# Side-chain swaps in a nanobody against a DUF1659 protein

Our target was a DUF1659 domain-containing protein from Bacillales.

Target sequence: MNPFVFQSATMTVFYQAGVDEHGEPVVKGTTYRNLVNTVTGAQIQTVAQALVGLTDFAYIESVKTQKDLIGV

Starting nanobody, numbered sequentially along the chain: QVQLQESGGGLVQAGGSLRLSCAASGITSDILLMAWYRQTPGKQRERIAIILSVGTTGYVDSVKGRFTISRDDAKNTMYLQMNSLIPEDTAVYYCNLELYEGDRLLEFWGRGTQVTVSS

Here is the predicted structure of the unmutated complex.
Amino acid sequence: MNPFVFQSATMTVFYQAGVDEHGEPVVKGTTYRNLVNTVTGAQIQTVAQALVGLTDFAYIESVKTQKDLIGV
Amino acid sequence: QVQLQESGGGLVQAGGSLRLSCAASGITSDILLMAWYRQTPGKQRERIAIILSVGTTGYVDSVKGRFTISRDDAKNTMYLQMNSLIPEDTAVYYCNLELYEGDRLLEFWGRGTQVTVSS
């Protein structure tokens, strides 16, 4: 019996969006919703790199966040 | 076999609009993303818009606000609505699809459709 019932998942894609006035990297994150239960890390990386690749920004990493319901 | 067929290209005056279509057939696996690319002579093919299987879209800056990518899942067809066209949009436009078969990422291309924007 699996007590976790999938509710939702998101990915937050982190990228370098430039440098600040002191020459330090500016890191930003964009969150994308509606990931399916069966998404893999490879799929996330492929999609995240494709999204960042539409910009001049440099891809850094992605974080998946998953919510599960715990029922009786 | 997956096959992609573009249509809707042609000659249009600057400021005008076109709608490109990409009909996909032979799909047996879940699509990861679909995209539009364009290529001008002597330059590398450029990805200009993507749409994810969940409906999320992305665009390069040069087309944001003018181009809209969309899908009709019932018809397995992707669209690119191109508004406020400028001569710099002149290119061959290619439909692209990525999907997984098992653990393998596969990529498919259409033959391309010419868009010519006259001044």

Every structure and binding change you will meet here was predicted by a computational model, and none was measured.

## Y59S in CDR2

Carrying Y59S, our first candidate was predicted to bind about as well as the starting design, which remained the baseline, our best design so far. The binder's tyrosine only grazed L54, on a target helix, and serine did the same. Losing a whole aromatic ring made little difference, which suggested that this side chain contributed little to the interface.

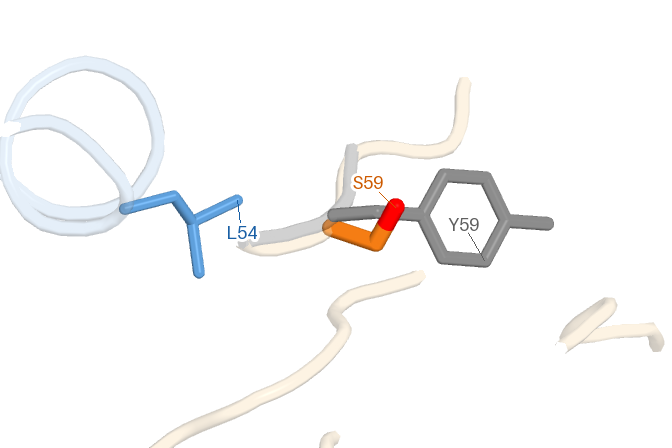
Y59S beside target L54, with the old side chain in gray, the new one in orange and target residues in blue. Only one of the repeated predictions is pictured each time, with dashes for its possible hydrogen bonds; only those that persist from model to model count as bonds in the text.

## I50W in CDR2

With I50W, predicted affinity fell far below the baseline, and we kept isoleucine. In the binder, I50 had rested against A50, L51 and L54, a nonpolar stretch of the target helix. With tryptophan, the model could not place the binder reliably, so there were no new contacts to inspect. Presumably the broad, rigid ring was too large for the space.

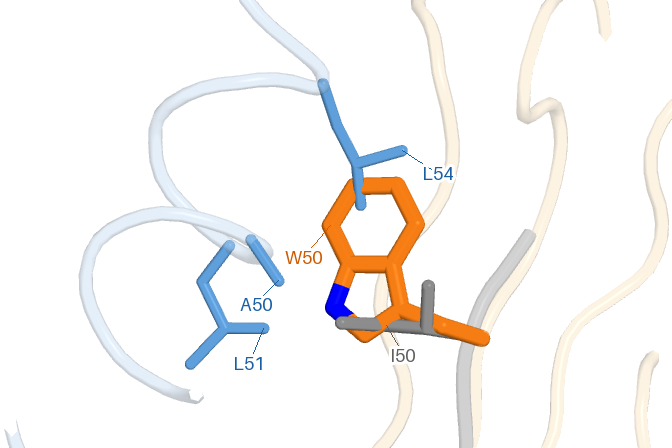
I50W near target A50, L51 and L54, with the variant laid onto the earlier design's pose.

## L52I in CDR2

L52I yielded a binder expected to grip the target more firmly than the baseline, and it became the new baseline. Both leucine and isoleucine packed against the target's V47, so the contacts alone did not explain the gain. Isoleucine is the same size but branches closer to the backbone, and that shape may have suited this nonpolar spot better.

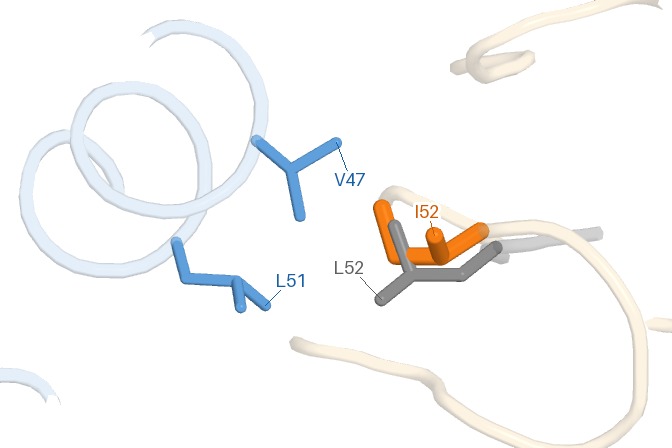
L52I with target V47 and L51.

## T56A in CDR2

Carrying T56A, the binder improved on the baseline in predicted binding, and we carried the swap forward alongside L52I. Alanine lay against Y32, on a target strand, just as threonine had. Now look two residues back: the binder's V54 gained a contact with L35 in a target loop. Trimming away a hydroxyl and a methyl group may have let CDR2 settle closer to the target.

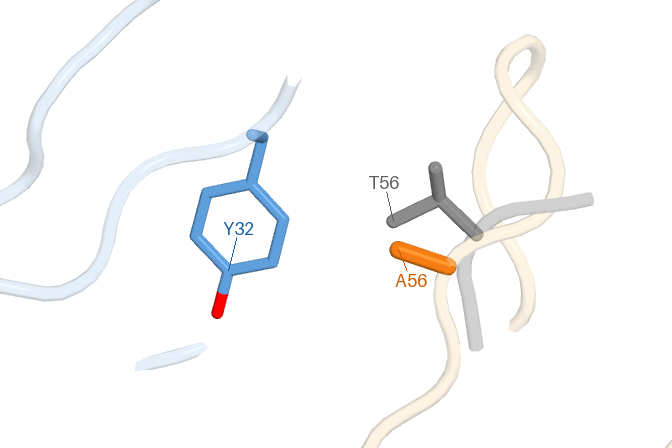
T56A beside target Y32.

## L105D in CDR3

The verdict on L105D was a steep drop in computed affinity, so the baseline stood. The binder's leucine had packed against T46 on the target helix, whereas the aspartate candidate gave no trustworthy bound structure. Aspartate carries a charge that is costly to shield from water, and it was probably a poor substitute for a hydrocarbon side chain here.

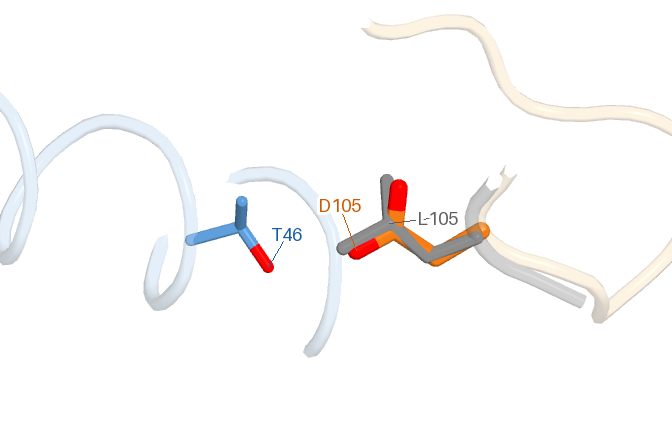
L105D beside target T46.

## G58L in CDR2

G58L gave a candidate predicted to hold the target far less firmly than the baseline, and we left it behind. The binder's glycine had only brushed the target's L51 and L54, while leucine packed against both. That sounds like progress, but the binder's V60 lost its own contact with target L54. The added bulk probably pushed neighbouring residues out of place, so a new contact did not mean a better fit.

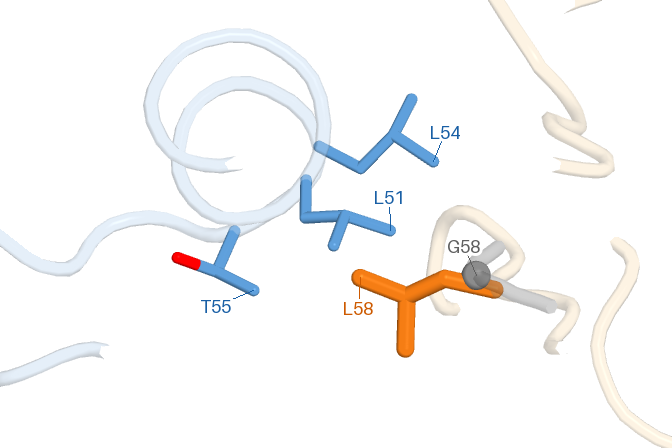
G58L with target L51, L54 and T55.

## Y100S in CDR3

With Y100S, the binder was heavily impaired in modelled binding relative to the baseline, so tyrosine stayed. In the baseline, Y100 packed against the target's A42 and Q43 and hydrogen-bonded to its T46. Serine still touched Q43 and made a hydrogen bond to it, but reached neither A42 nor T46. A short polar side chain apparently could not replace the ring's surface and reach, even with a hydrogen bond of its own.

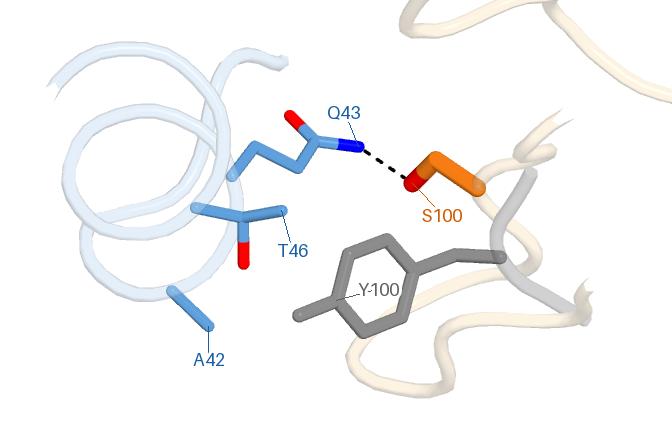
Y100S with target A42, Q43 and T46.

## I50T in CDR2

For I50T, predicted affinity was lower than the baseline's, and the swap was dropped. Where the binder's isoleucine had covered the target's A50, L51 and L54, the smaller, more polar threonine made only glancing contact with L54. Put that beside the tryptophan candidate, and this position seemed to need a medium-sized hydrophobic side chain, enough to fill the space without crowding it.

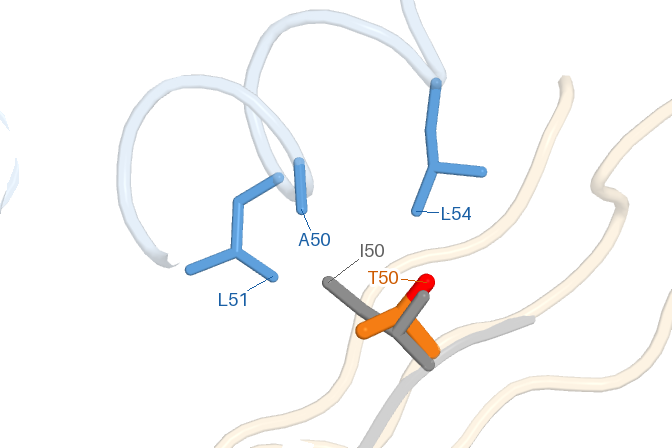
I50T with target A50, L51 and L54.

## L32M in CDR1

L32M produced a binder expected to grip far more weakly than the baseline, so we kept leucine. Both side chains packed against Q43, T46 and V47 on the target helix, and the contacts did not account for the loss. Perhaps the unbranched, flexible methionine fitted less snugly. Notice that a swap which looked conservative on paper still carried a large predicted cost.

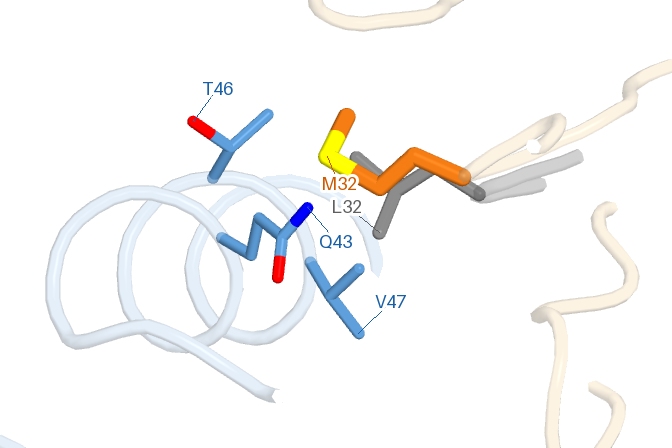
L32M with target Q43, T46 and V47.

## Y59F in CDR2

Carrying Y59F, the binder was essentially unchanged in predicted binding, and the baseline kept its tyrosine. Phenylalanine, which lacks only the hydroxyl, skimmed the target's L54 just as tyrosine had. Together with the serine candidate, this suggested that neither the hydroxyl nor the ring did much for the interface.

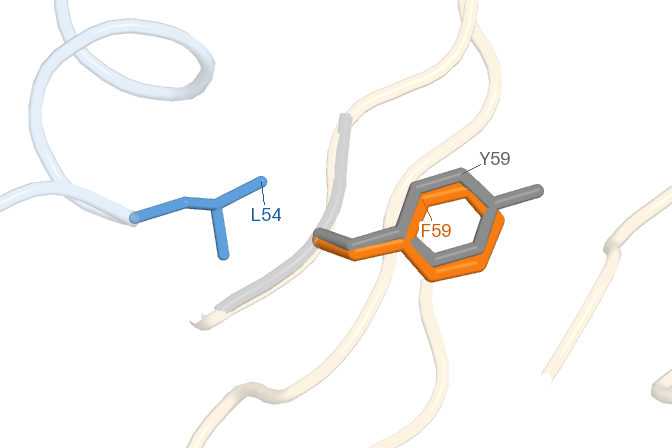
Y59F beside target L54.

## L105E in CDR3

As for L105E, computed affinity sank well below the baseline, and leucine stayed again. The binder's L105 had sat firmly against the target's T46, but glutamate hardly reached it. Glutamate is one carbon longer than aspartate, and that extra length did not rescue the design. Both results pointed to a need for nonpolar packing here, or at least a dislike of negative charge.

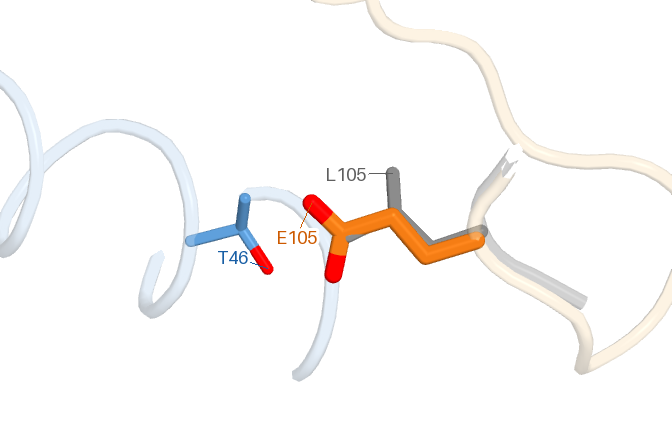
L105E beside target T46.

## L33D in CDR1

L33D left the binder with a much looser predicted grip than the baseline, and we discarded it. The binder's leucine had packed against the target's V47, while aspartate only brushed T46 and V47. The effect also spread, as the binder's I50 lost its packing against target A50 and L51. A charge at this nonpolar spot probably disturbed the fit along the helix.

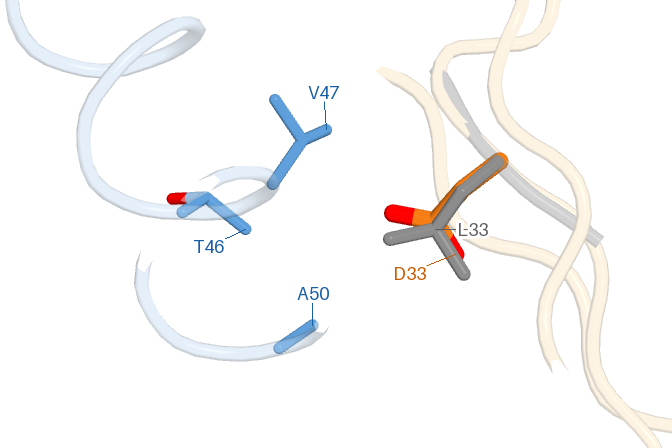
L33D with target T46, V47 and A50.

## V54T in CDR2

With V54T, the binder bettered the baseline in predicted binding, and the swap joined L52I and T56A in a new baseline. The binder's valine had packed against the target's L35, whereas threonine lightly touched R33, N34 and L35. Those lighter contacts did not obviously explain a gain. Threonine keeps valine's shape but trades a methyl for a hydroxyl, and a neutral polar group may have been more comfortable beside the target's arginine and asparagine.

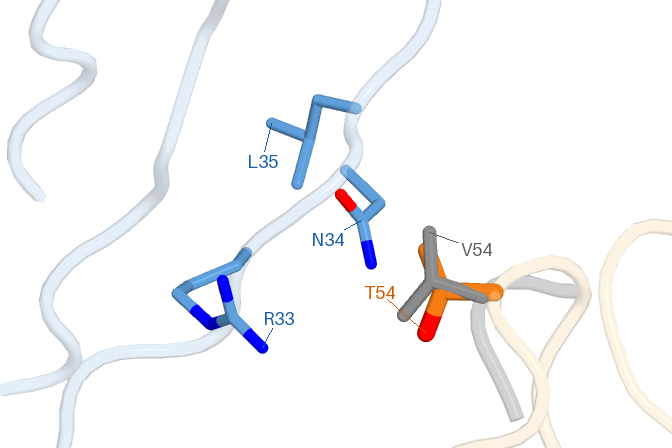
V54T with target R33, N34 and L35.

## Y59S in CDR2, revisited

When Y59S was tried on this newer baseline, predicted affinity was again roughly retained, and we did not adopt it. Serine, like tyrosine, made only marginal contact with the target's L54. The swaps accumulated elsewhere in CDR2 had apparently left this position as tolerant as before.

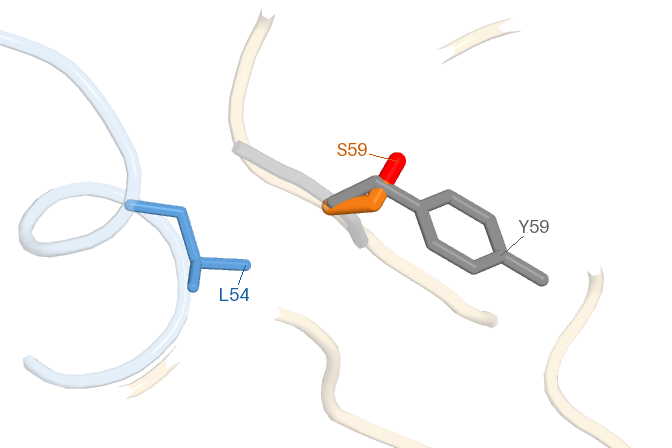
Y59S beside target L54.

## T54D in CDR2

T54D yielded a candidate modelled to bind far less tightly than the baseline, so threonine stayed. The binder's threonine had grazed the target's R33, N34 and L35, and aspartate instead grazed Y32, R33 and N34. Meanwhile the binder's I52 lost the packing it had by then acquired against target L51. You might have expected a salt bridge to R33, but none appeared. Given how valine and threonine fared, this spot seemed to prefer a small, branched, uncharged side chain.

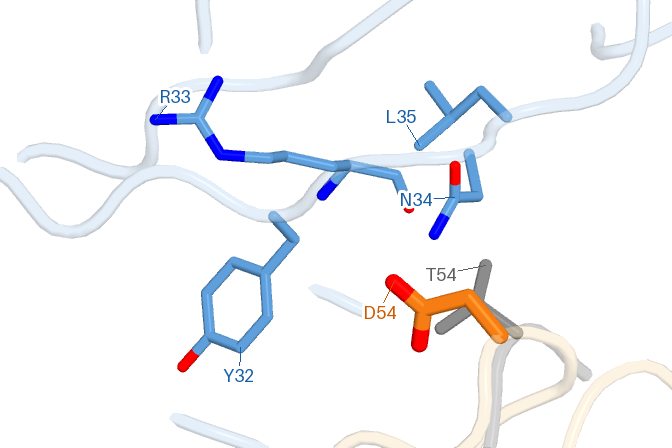
T54D with target Y32, R33, N34 and L35.

## L33I in CDR1

Carrying L33I, the binder was about level with the baseline in predicted binding, and we kept leucine. Isoleucine preserved leucine's packing against the target's V47 and added T46, but the binder's I52 lost its contact with target L51. The gain and loss may have offset each other. Set against the aspartate result, this suggested that hydrophobic character mattered more here than exact branching.

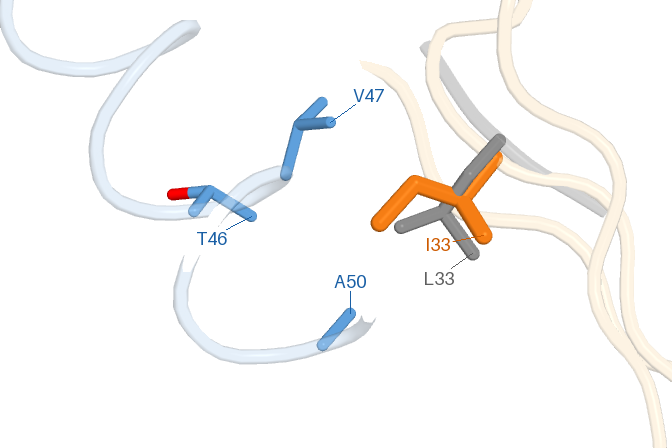
L33I with target T46, V47 and A50.

## The overall best design

The best design carried L52I, V54T and T56A, all in CDR2. It was predicted to bind far better than the starting nanobody, although confidence in its modelled interface was only moderate.

Final sequence: QVQLQESGGGLVQAGGSLRLSCAASGITSDILLMAWYRQTPGKQRERIAIIISTGATGYVDSVKGRFTISRDDAKNTMYLQMNSLIPEDTAVYYCNLELYEGDRLLEFWGRGTQVTVSS

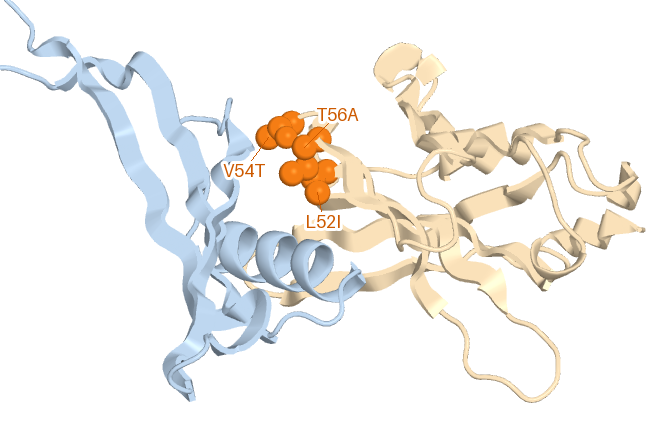
The whole final complex, with the target in pale blue, the binder in pale orange and the side chains that differ from the start as orange spheres.

## What this target wants from a binder

So what should you take away? The predictions favored well-fitted hydrophobic side chains along the target's helical face, from A42 to L54. On the binder, that meant leucine at 32 against target Q43, T46 and V47, and leucine or isoleucine at 33 against V47. It meant isoleucine at 50 against target A50, L51 and L54, and isoleucine at 52 against V47 and L51.

In CDR3, the model favored L105 against target T46, and Y100 for both its packing and its hydrogen bond to T46. The binder's framework residues R47 and V60 also rested on target L54, though neither was varied. Toward the target's strand and loop, small uncharged residues did best: alanine at binder position 56 beside Y32, and threonine at 54 beside R33, N34 and L35. Binder position 59 accepted tyrosine, phenylalanine or serine alike.

The predictions argued against acidic residues at binder positions 33, 54 and 105, added bulk at 50 or 58, smaller polar replacements at 50 or 100, and methionine at 32. What they favored was modest reshaping of CDR2, with the hydrophobic cover over the target helix left intact.